Scientist: The target is a DUF86 domain-containing protein from Methanomicrobiales: MKRDSVFIEHILHEIGYIEEKCQQKTLDDLYSDVDLQHIVSRALEIIGEASRNVSMAIKDRYPDIPWKEMIGVRDRIIHSYFSINWVIVWDIVTNELFTLKNQLEDVLSEIEE

The starting antibody Fv, numbered sequentially along each chain, is: VH: QVQLVQSGAEVKKPGASVKVSCKASGYNIAKRTLNWMRQAPGQGLEWMGWIRQKYGRITYADKFQGRVTFTLDTSISTAYMELSRLRSDDTAVYYCARSGPVTQDLDYWGQGTLVTVSS VL: DVVMTQSPLSLPVTLGQPASISCRSSQSLLNVIVKEQLHWYLQKPGQSPQLLIYLVSNRYSGVPDRFSGSGSGTDFTLKISRVEAEDVGVYYCMQTRHLPPTFGQGTKLEIK

The two are predicted to dock like this:
């Protein structure tokens, strides 16, 4: 649906934002930069919320997209005492977001047609 | 029906260049990632890189950086791979293949193009 | 580069018997969000490779249900429950989690 493309574009926007802010950064930078921590954690939360709002019709059509994992991203990065595991966050940023971006771009291209 | 049809076999001398074409039908070549692989005689598959024009993305494997160029001509739905300064160990069958939607697998392959480099 | 190691490299099988091919990666393919990106291909004699299994365990359209994939992390397996004559060829695993994407060295399946 056309509303679904808006949510997918929102997810893609947040991924691009994280990539821009993390460009040429390291895990040590993430540990030491509270503003970067807030930017990245907030962007991941927005990705989760936008993913929740994508329709079940789209989720059923694209079952290989990790919808559940995106929706639950906050739970996956938070551990005991409500603290964020920045090693997990950095792993997502450096090893997974590019793949997820490509996957969602493919979905968006098919919906536009 | 998605189909990738490659140009015919070529025989080249060392130091020359080769340009292999890959014509796509059944989908928009500019909107999907197209991969290039090669397979030396009796050996396995080696990834050379990929191109996705819609988002301006081209990646060459480090081994081929500086010798290979990928281009698309969307008006004729055709991709090209040009490999320069050929050596005898560039003798191989060269394949184009499309990435599957979402999954990053290689769902459709061209028939392959044999490039033989001999003096 | 991530090295993909297949075992065995040569697999003679009697028609109707099961076959199993192992693929081991030098680095973990586990992810937090994205599904594991391990795929299997068959290259029949004289043909280009064809997709069999994507994302570890999903059969591509038209692939018989006698083919199944499993595994996680660094260890992956392709199984054929009952080998048929049309299954002859070279099987490759491929990872796409790490750049560059890399293939295993291949497993040649032959009928005894």
């Amino acid at each position: 649906m056309k509303r679904d493309s808006v949510f997918i574009e929102h997810i893609l926007h947040e991924i691009g934002y994280i990539e821009e802010k993390c460009q040429q950064k390291t895990l040590d930078d993430l540990y030491s930069d509270v503003d970067l921590q807030h930017i990245v954690s907030r962007a991941l939360e927005i990705i989760g919320e936008a993913s929740r709002n994508v329709s079940m019709a789209i989720k059923d059509r694209y079952p290989d997209i990790p919808w559940k994992e995106m929706i639950g991203v906050r739970d996956r990065i938070i551990h005991s005492y409500f603290s964020i595991n920045w090693v997990i966050v950095w792993d997502i940023v450096t090893n997974e977001l590019f793949t997820l971006k490509n996957q969602l771009e493919d979905v968006l291209s098919e919906i536009e047609e | 029906q998605v189909q990738l049809v490659q140009s015919g076999a070529e025989v080249k001398k060392p130091g020359a260049s080769v340009k292999v074409s890959c014509k796509a039908s059944g989908y928009n070549i500019a909107k999907r990632t197209l991969n290039w692989m090669r397979q030396a005689p009796g050996q396995g598959l080696e990834w050379m890189g990929w191109i996705r024009q819609k988002y301006g993305r081209i990646t060459y494997a480090d081994k081929f950086q500086g010798r290979v160029t990928f281009t698309l001509d969307t008006s004729i739905s055709t991709a090209y791979m040009e490999l320069s300064r050929l050596r005898s160990d560039d003798t191989a069958v060269y394949y184009c293949a499309r990435s599957g939607p979402v999954t990053q697998d290689l769902d459709y392959w061209g028939q392959g193009t044999l490039v033989t480099v001999s003096s | 580069d991530v090295v993909m190691t297949q075992s065995p490299l040569s697999l003679p099988v009697t028609l109707g018997q099961p076959a199993s091919i192992s693929c081991r990666s030098s680095q973990s393919l586990l992810n937090v969000i994205v599904k594991e990106q391990l795929h299997w291909y068959l290259q029949k004699p004289g043909q280009s490779p064809q997709l069999l299994i994507y994302l570890v365990s999903n059969r591509y359209s038209g692939v018989p249900d006698r083919f199944s994939g499993s595994g996680s992390g660094t260890d992956f397996t392709l199984k054929i429950s009952r080998v048929e004559a049309e299954d002859v060829g070279v099987y490759y695993c491929m990872q796409t989690r790490h750049l560059p994407p890399t293939f295993g060295q291949g497993t040649k399946l032959e009928i005894k």

Colleague: Every structure and effect on binding here comes from computational prediction rather than measurement.

Scientist: What happens in the first round, with light V32P and light H98G?

Colleague: The modelled interface deteriorates sharply. In CDR-L1, light V32 rests against target R76, I88 and I92, and its backbone hydrogen-bonds to target E96. Light H98, in CDR-L3, has no stable contact. The variant cannot be placed reliably, so although proline's missing backbone NH is a suspect, neither replacement can be singled out.

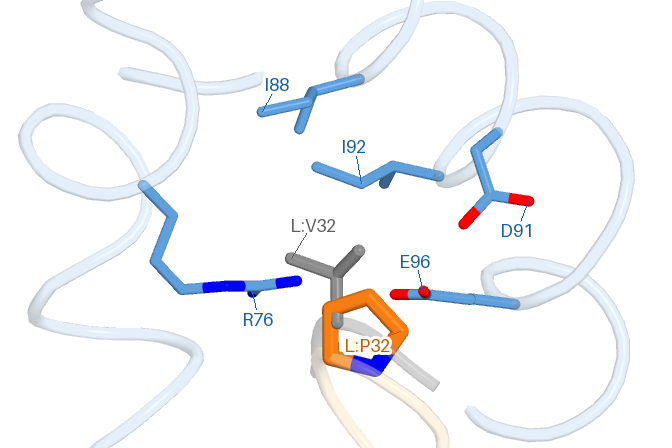
Light V32P near target R76, I88, I92 and E96, with the old side chain gray, the new one orange and target residues blue. Here and below, any dashes link polar atoms that lie close in one sampled model; only those that persist from model to model count as bonds in the text.

Scientist: What about heavy R57E, in CDR-H2?

Colleague: Predicted affinity is lower. The arginine forms a salt bridge with target E105, hydrogen-bonds to N102 and touches F98. Glutamate keeps none of these contacts, and its negative charge probably suits E105 poorly. The starting sequence remains the working design.

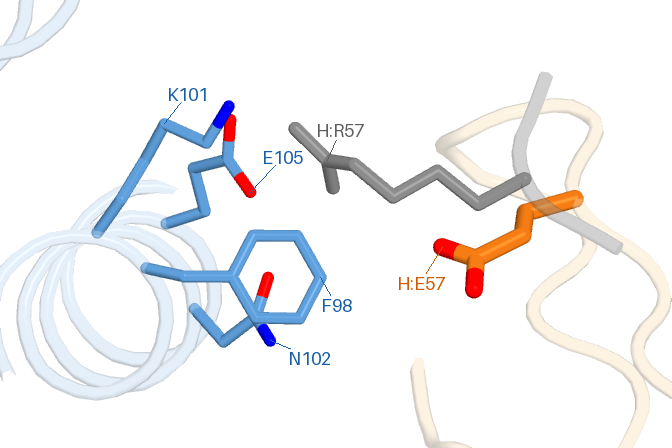
Heavy R57E beside target F98, K101, N102 and E105.

Scientist: And heavy P101V together with light P101Y?

Colleague: The modelled interface improves, and both enter the working design. In CDR-H3, the proline only grazes target D106 and E110, whereas valine settles against E110. In CDR-L3, tyrosine brushes target F98 where proline had no lasting contact, and light L99 now meets F98 too. Heavy K54 loses its hydrogen bond to target S109. The gain could come from either replacement or both.

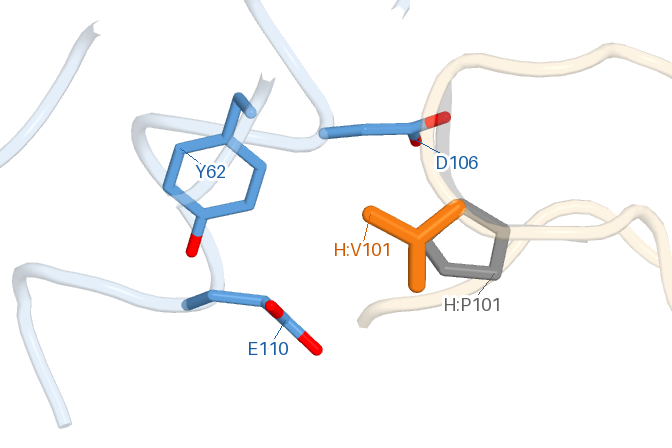
Heavy P101V with target Y62, D106 and E110.

Scientist: How does the neighbouring heavy G100D fare?

Colleague: Predicted affinity is much lower. The glycine lies just within reach of target D106, and the variant has no dependable pose. Plausibly, aspartate crowds this spot, brings acid close to acid, or distorts CDR-H3.

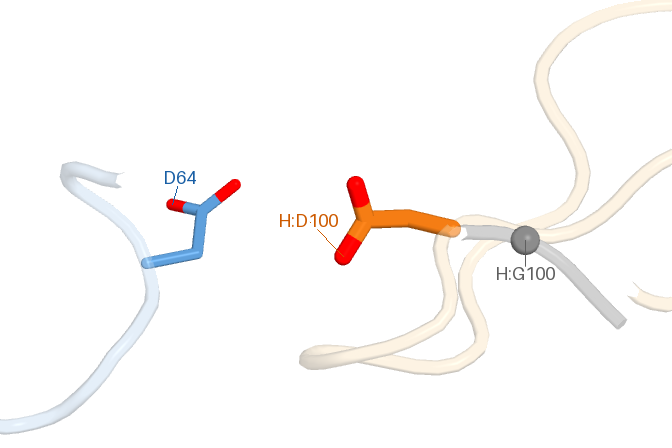
Heavy G100D shown with target D64.

Scientist: What does light N31F do in CDR-L1?

Colleague: The modelled interface deteriorates. Both side chains lie against target E96, but light V34 loses its packing there, and light R97 no longer rests on target N95. The ring may disturb how the surrounding loops sit.

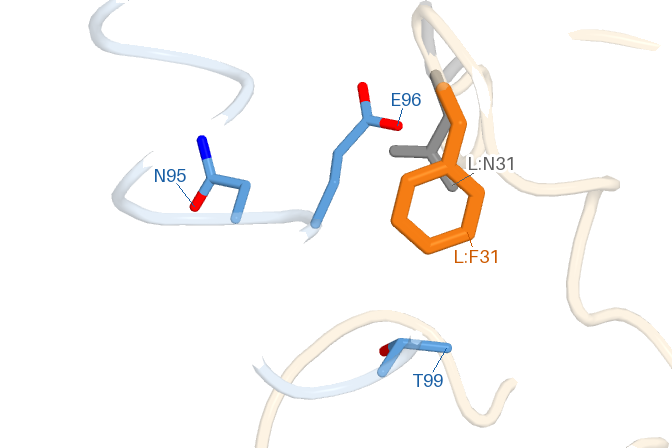
Light N31F near target N95, E96 and T99.

Scientist: What if light V32P is made alone?

Colleague: Predicted affinity is far lower. Proline touches target N95 and E96, giving up valine's contacts with R76, I88 and I92 and its backbone hydrogen bond to E96. Heavy-chain contacts rearrange as well. This replacement is damaging by itself, probably because the position needs both a nonpolar side chain and a free backbone NH.

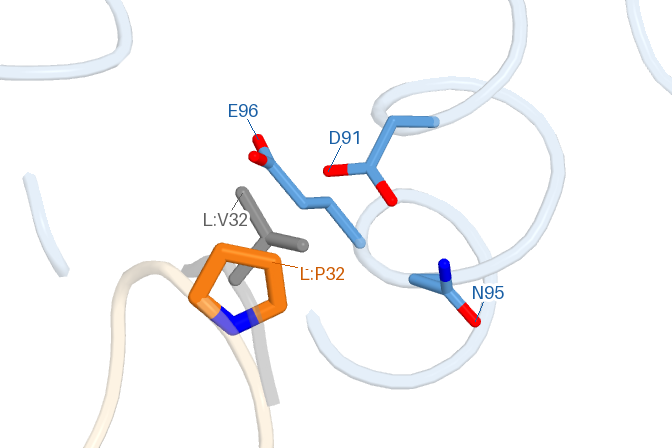
Light V32P near target D91, N95 and E96, with the old binder laid onto the new pose.

Scientist: How about heavy R52D, in CDR-H2?

Colleague: The modelled interface deteriorates greatly. Arginine pairs with target D106 and hydrogen-bonds to S109 and the backbone of E105. The shorter aspartate loses all of that and puts a negative charge beside D106, likely turning attraction into repulsion.

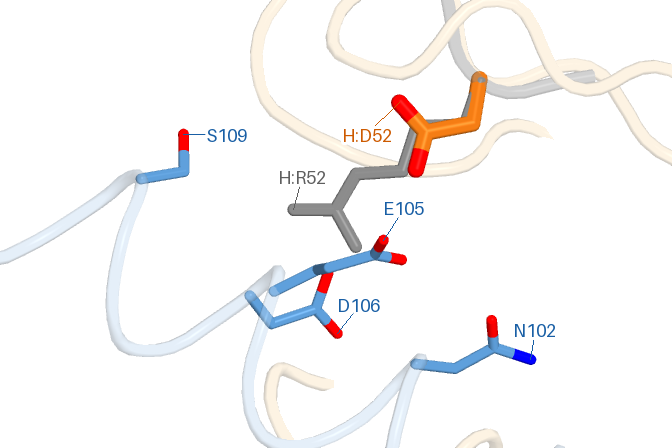
Heavy R52D with target N102, E105, D106 and S109.

Scientist: What comes of combining heavy Y55F and light N31R?

Colleague: Predicted affinity is lower. At heavy 55, in CDR-H2, phenylalanine loses tyrosine's hydrogen bond to the target E105 backbone, but stays against E105 and reaches L108. Light R31 contacts target E96 as asparagine does. Elsewhere, light R97 gains a hydrogen bond to the target N95 backbone, and light K35 loses a salt bridge with target D64. This round alone cannot apportion the loss.

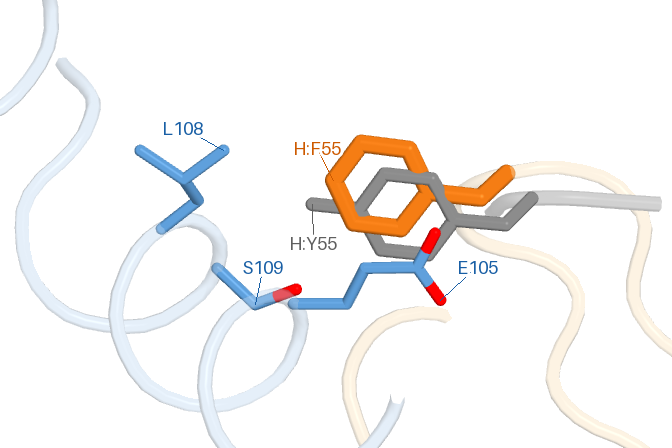
Heavy Y55F beside target E105, L108 and S109.

Scientist: What about light I33V with light Y54M?

Colleague: Predicted affinity is much lower. Light I33, in CDR-L1, nestles among target P66, E69, V73 and I92, with a backbone hydrogen bond to E96. Light Y54, in the framework, only skims target D64. A shorter side chain at light 33 may underfill that patch, but with paired replacements and no reliable pose, the cause stays open.

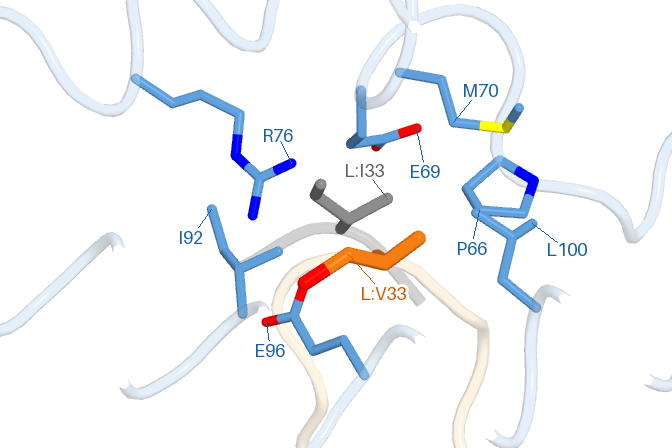
Light I33V among target P66, E69, I92 and E96.

Scientist: And light N31V?

Colleague: The modelled interface deteriorates severely. Like asparagine, valine lies against target E96, and light V34 adds a contact with target L100, so the contacts do not explain the drop. Asparagine may help shape CDR-L1 in a way that the other side chains tried here cannot.

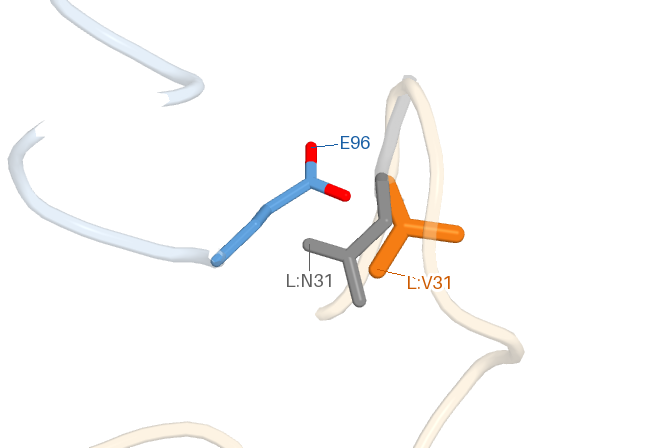
Light N31V beside target E96.

Scientist: How does heavy R57Y compare with the working design?

Colleague: Predicted affinity is lower. Tyrosine keeps contact with target K101 without arginine's like charge, but trades the salt bridge to E105 for a hydrogen bond and packing. Since glutamate also fares worse here, the charge pairing with E105 seems worth the proximity to K101.

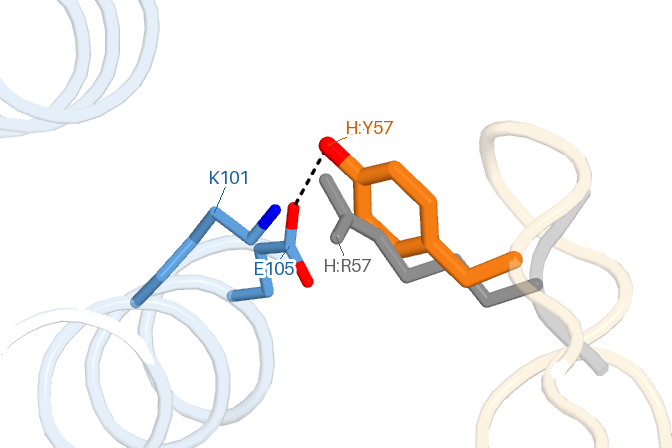
Heavy R57Y with target K101 and E105.

Scientist: What if heavy Y55F is made alone?

Colleague: Predicted affinity is higher, and the replacement joins the working design. The ring stays against target E105 without the hydrogen bond, and heavy K54 gains contact with target S109. The hydroxyl appears dispensable, which points to light N31R as the liability in the earlier pair.

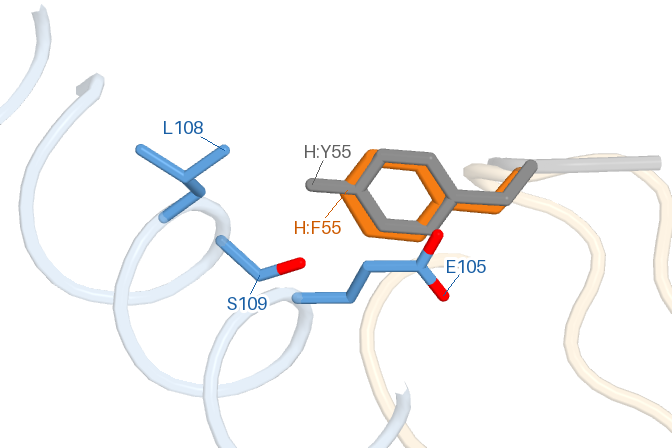
Heavy Y55F near target E105, L108 and S109.

Scientist: What does light R97L do in CDR-L3?

Colleague: The modelled interface improves, so leucine is carried forward. Arginine's salt bridge to target D91 disappears, and leucine only brushes N95 and T99. Light V34 gains contact with target L100, but that also happens in poorer variants, so the contacts leave the gain unexplained.

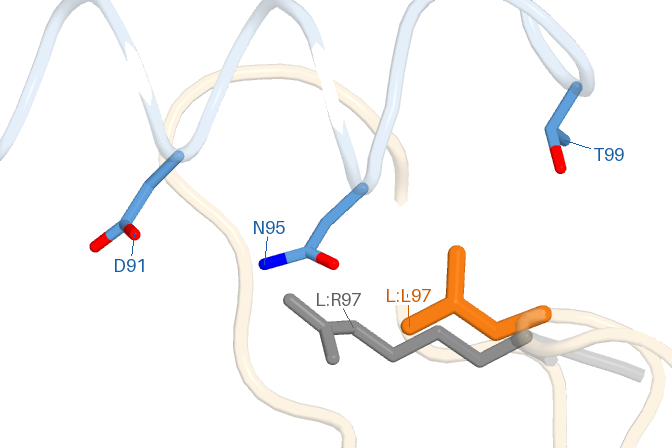
Light R97L with target D91, N95 and T99.

Scientist: And light H98F next to it?

Colleague: Predicted affinity is about the same, so histidine stays. Either ring leans on target N95. Heavy R57 picks up contacts with target K101, N102 and E105, without evident benefit.

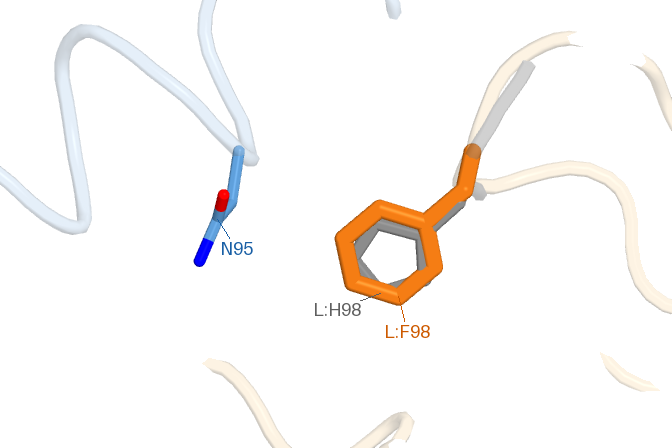
Light H98F beside target N95.

Scientist: How does heavy V101A fare?

Colleague: The modelled interface is essentially unchanged, and valine stays. Alanine merely grazes target D106 and E110, which suggests that valine's closer fit against E110 contributes little.

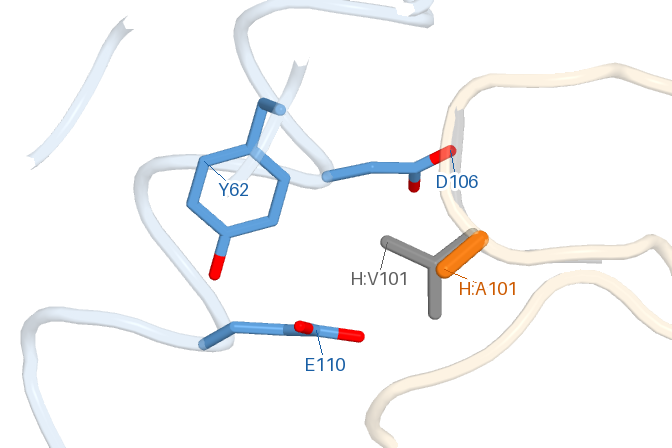
Heavy V101A near target Y62, D106 and E110.

Scientist: Which variant ranks best overall?

Colleague: The one with heavy Y55F, heavy P101V, light R97L and light P101Y. Its interface is confidently modelled, and its predicted affinity is much higher than the start's: VH: QVQLVQSGAEVKKPGASVKVSCKASGYNIAKRTLNWMRQAPGQGLEWMGWIRQKFGRITYADKFQGRVTFTLDTSISTAYMELSRLRSDDTAVYYCARSGVVTQDLDYWGQGTLVTVSS VL: DVVMTQSPLSLPVTLGQPASISCRSSQSLLNVIVKEQLHWYLQKPGQSPQLLIYLVSNRYSGVPDRFSGSGSGTDFTLKISRVEAEDVGVYYCMQTLHLPYTFGQGTKLEIK

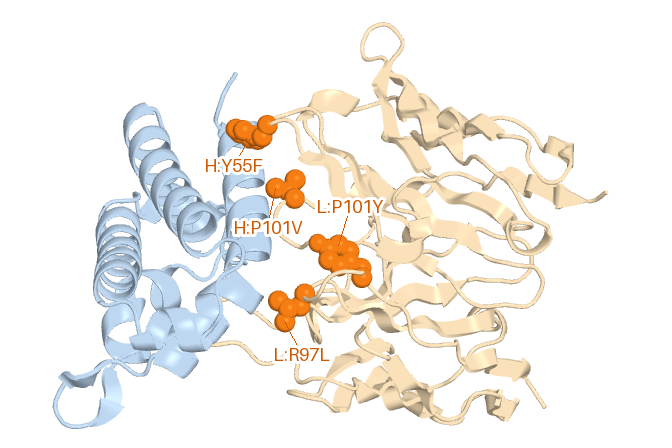
The final complex, with the target pale blue, the binder pale orange and side chains that differ from the start as orange spheres.

Scientist: So what does this target want from a binder?

Colleague: The predictions favor arginines at heavy 52 and 57, facing the acidic helix around target E105 and D106, with phenylalanine at heavy 55 against target E105 and L108. In CDR-H3 they favor glycine at heavy 100 and accept valine or alanine at heavy 101, while the backbone of heavy V102 bonds to target Q103 and D106.

On the light chain, they favor asparagine at 31 and nonpolar V32 and I33, which cover the patch around target I92 while their backbones bond to target E96. Leucine is preferred to arginine at light 97, and either histidine or phenylalanine serves at light 98. The predictions disfavor acids at heavy 52, 57 and 100, tyrosine at heavy 57, proline at light 32, and phenylalanine, valine or probably arginine at light 31.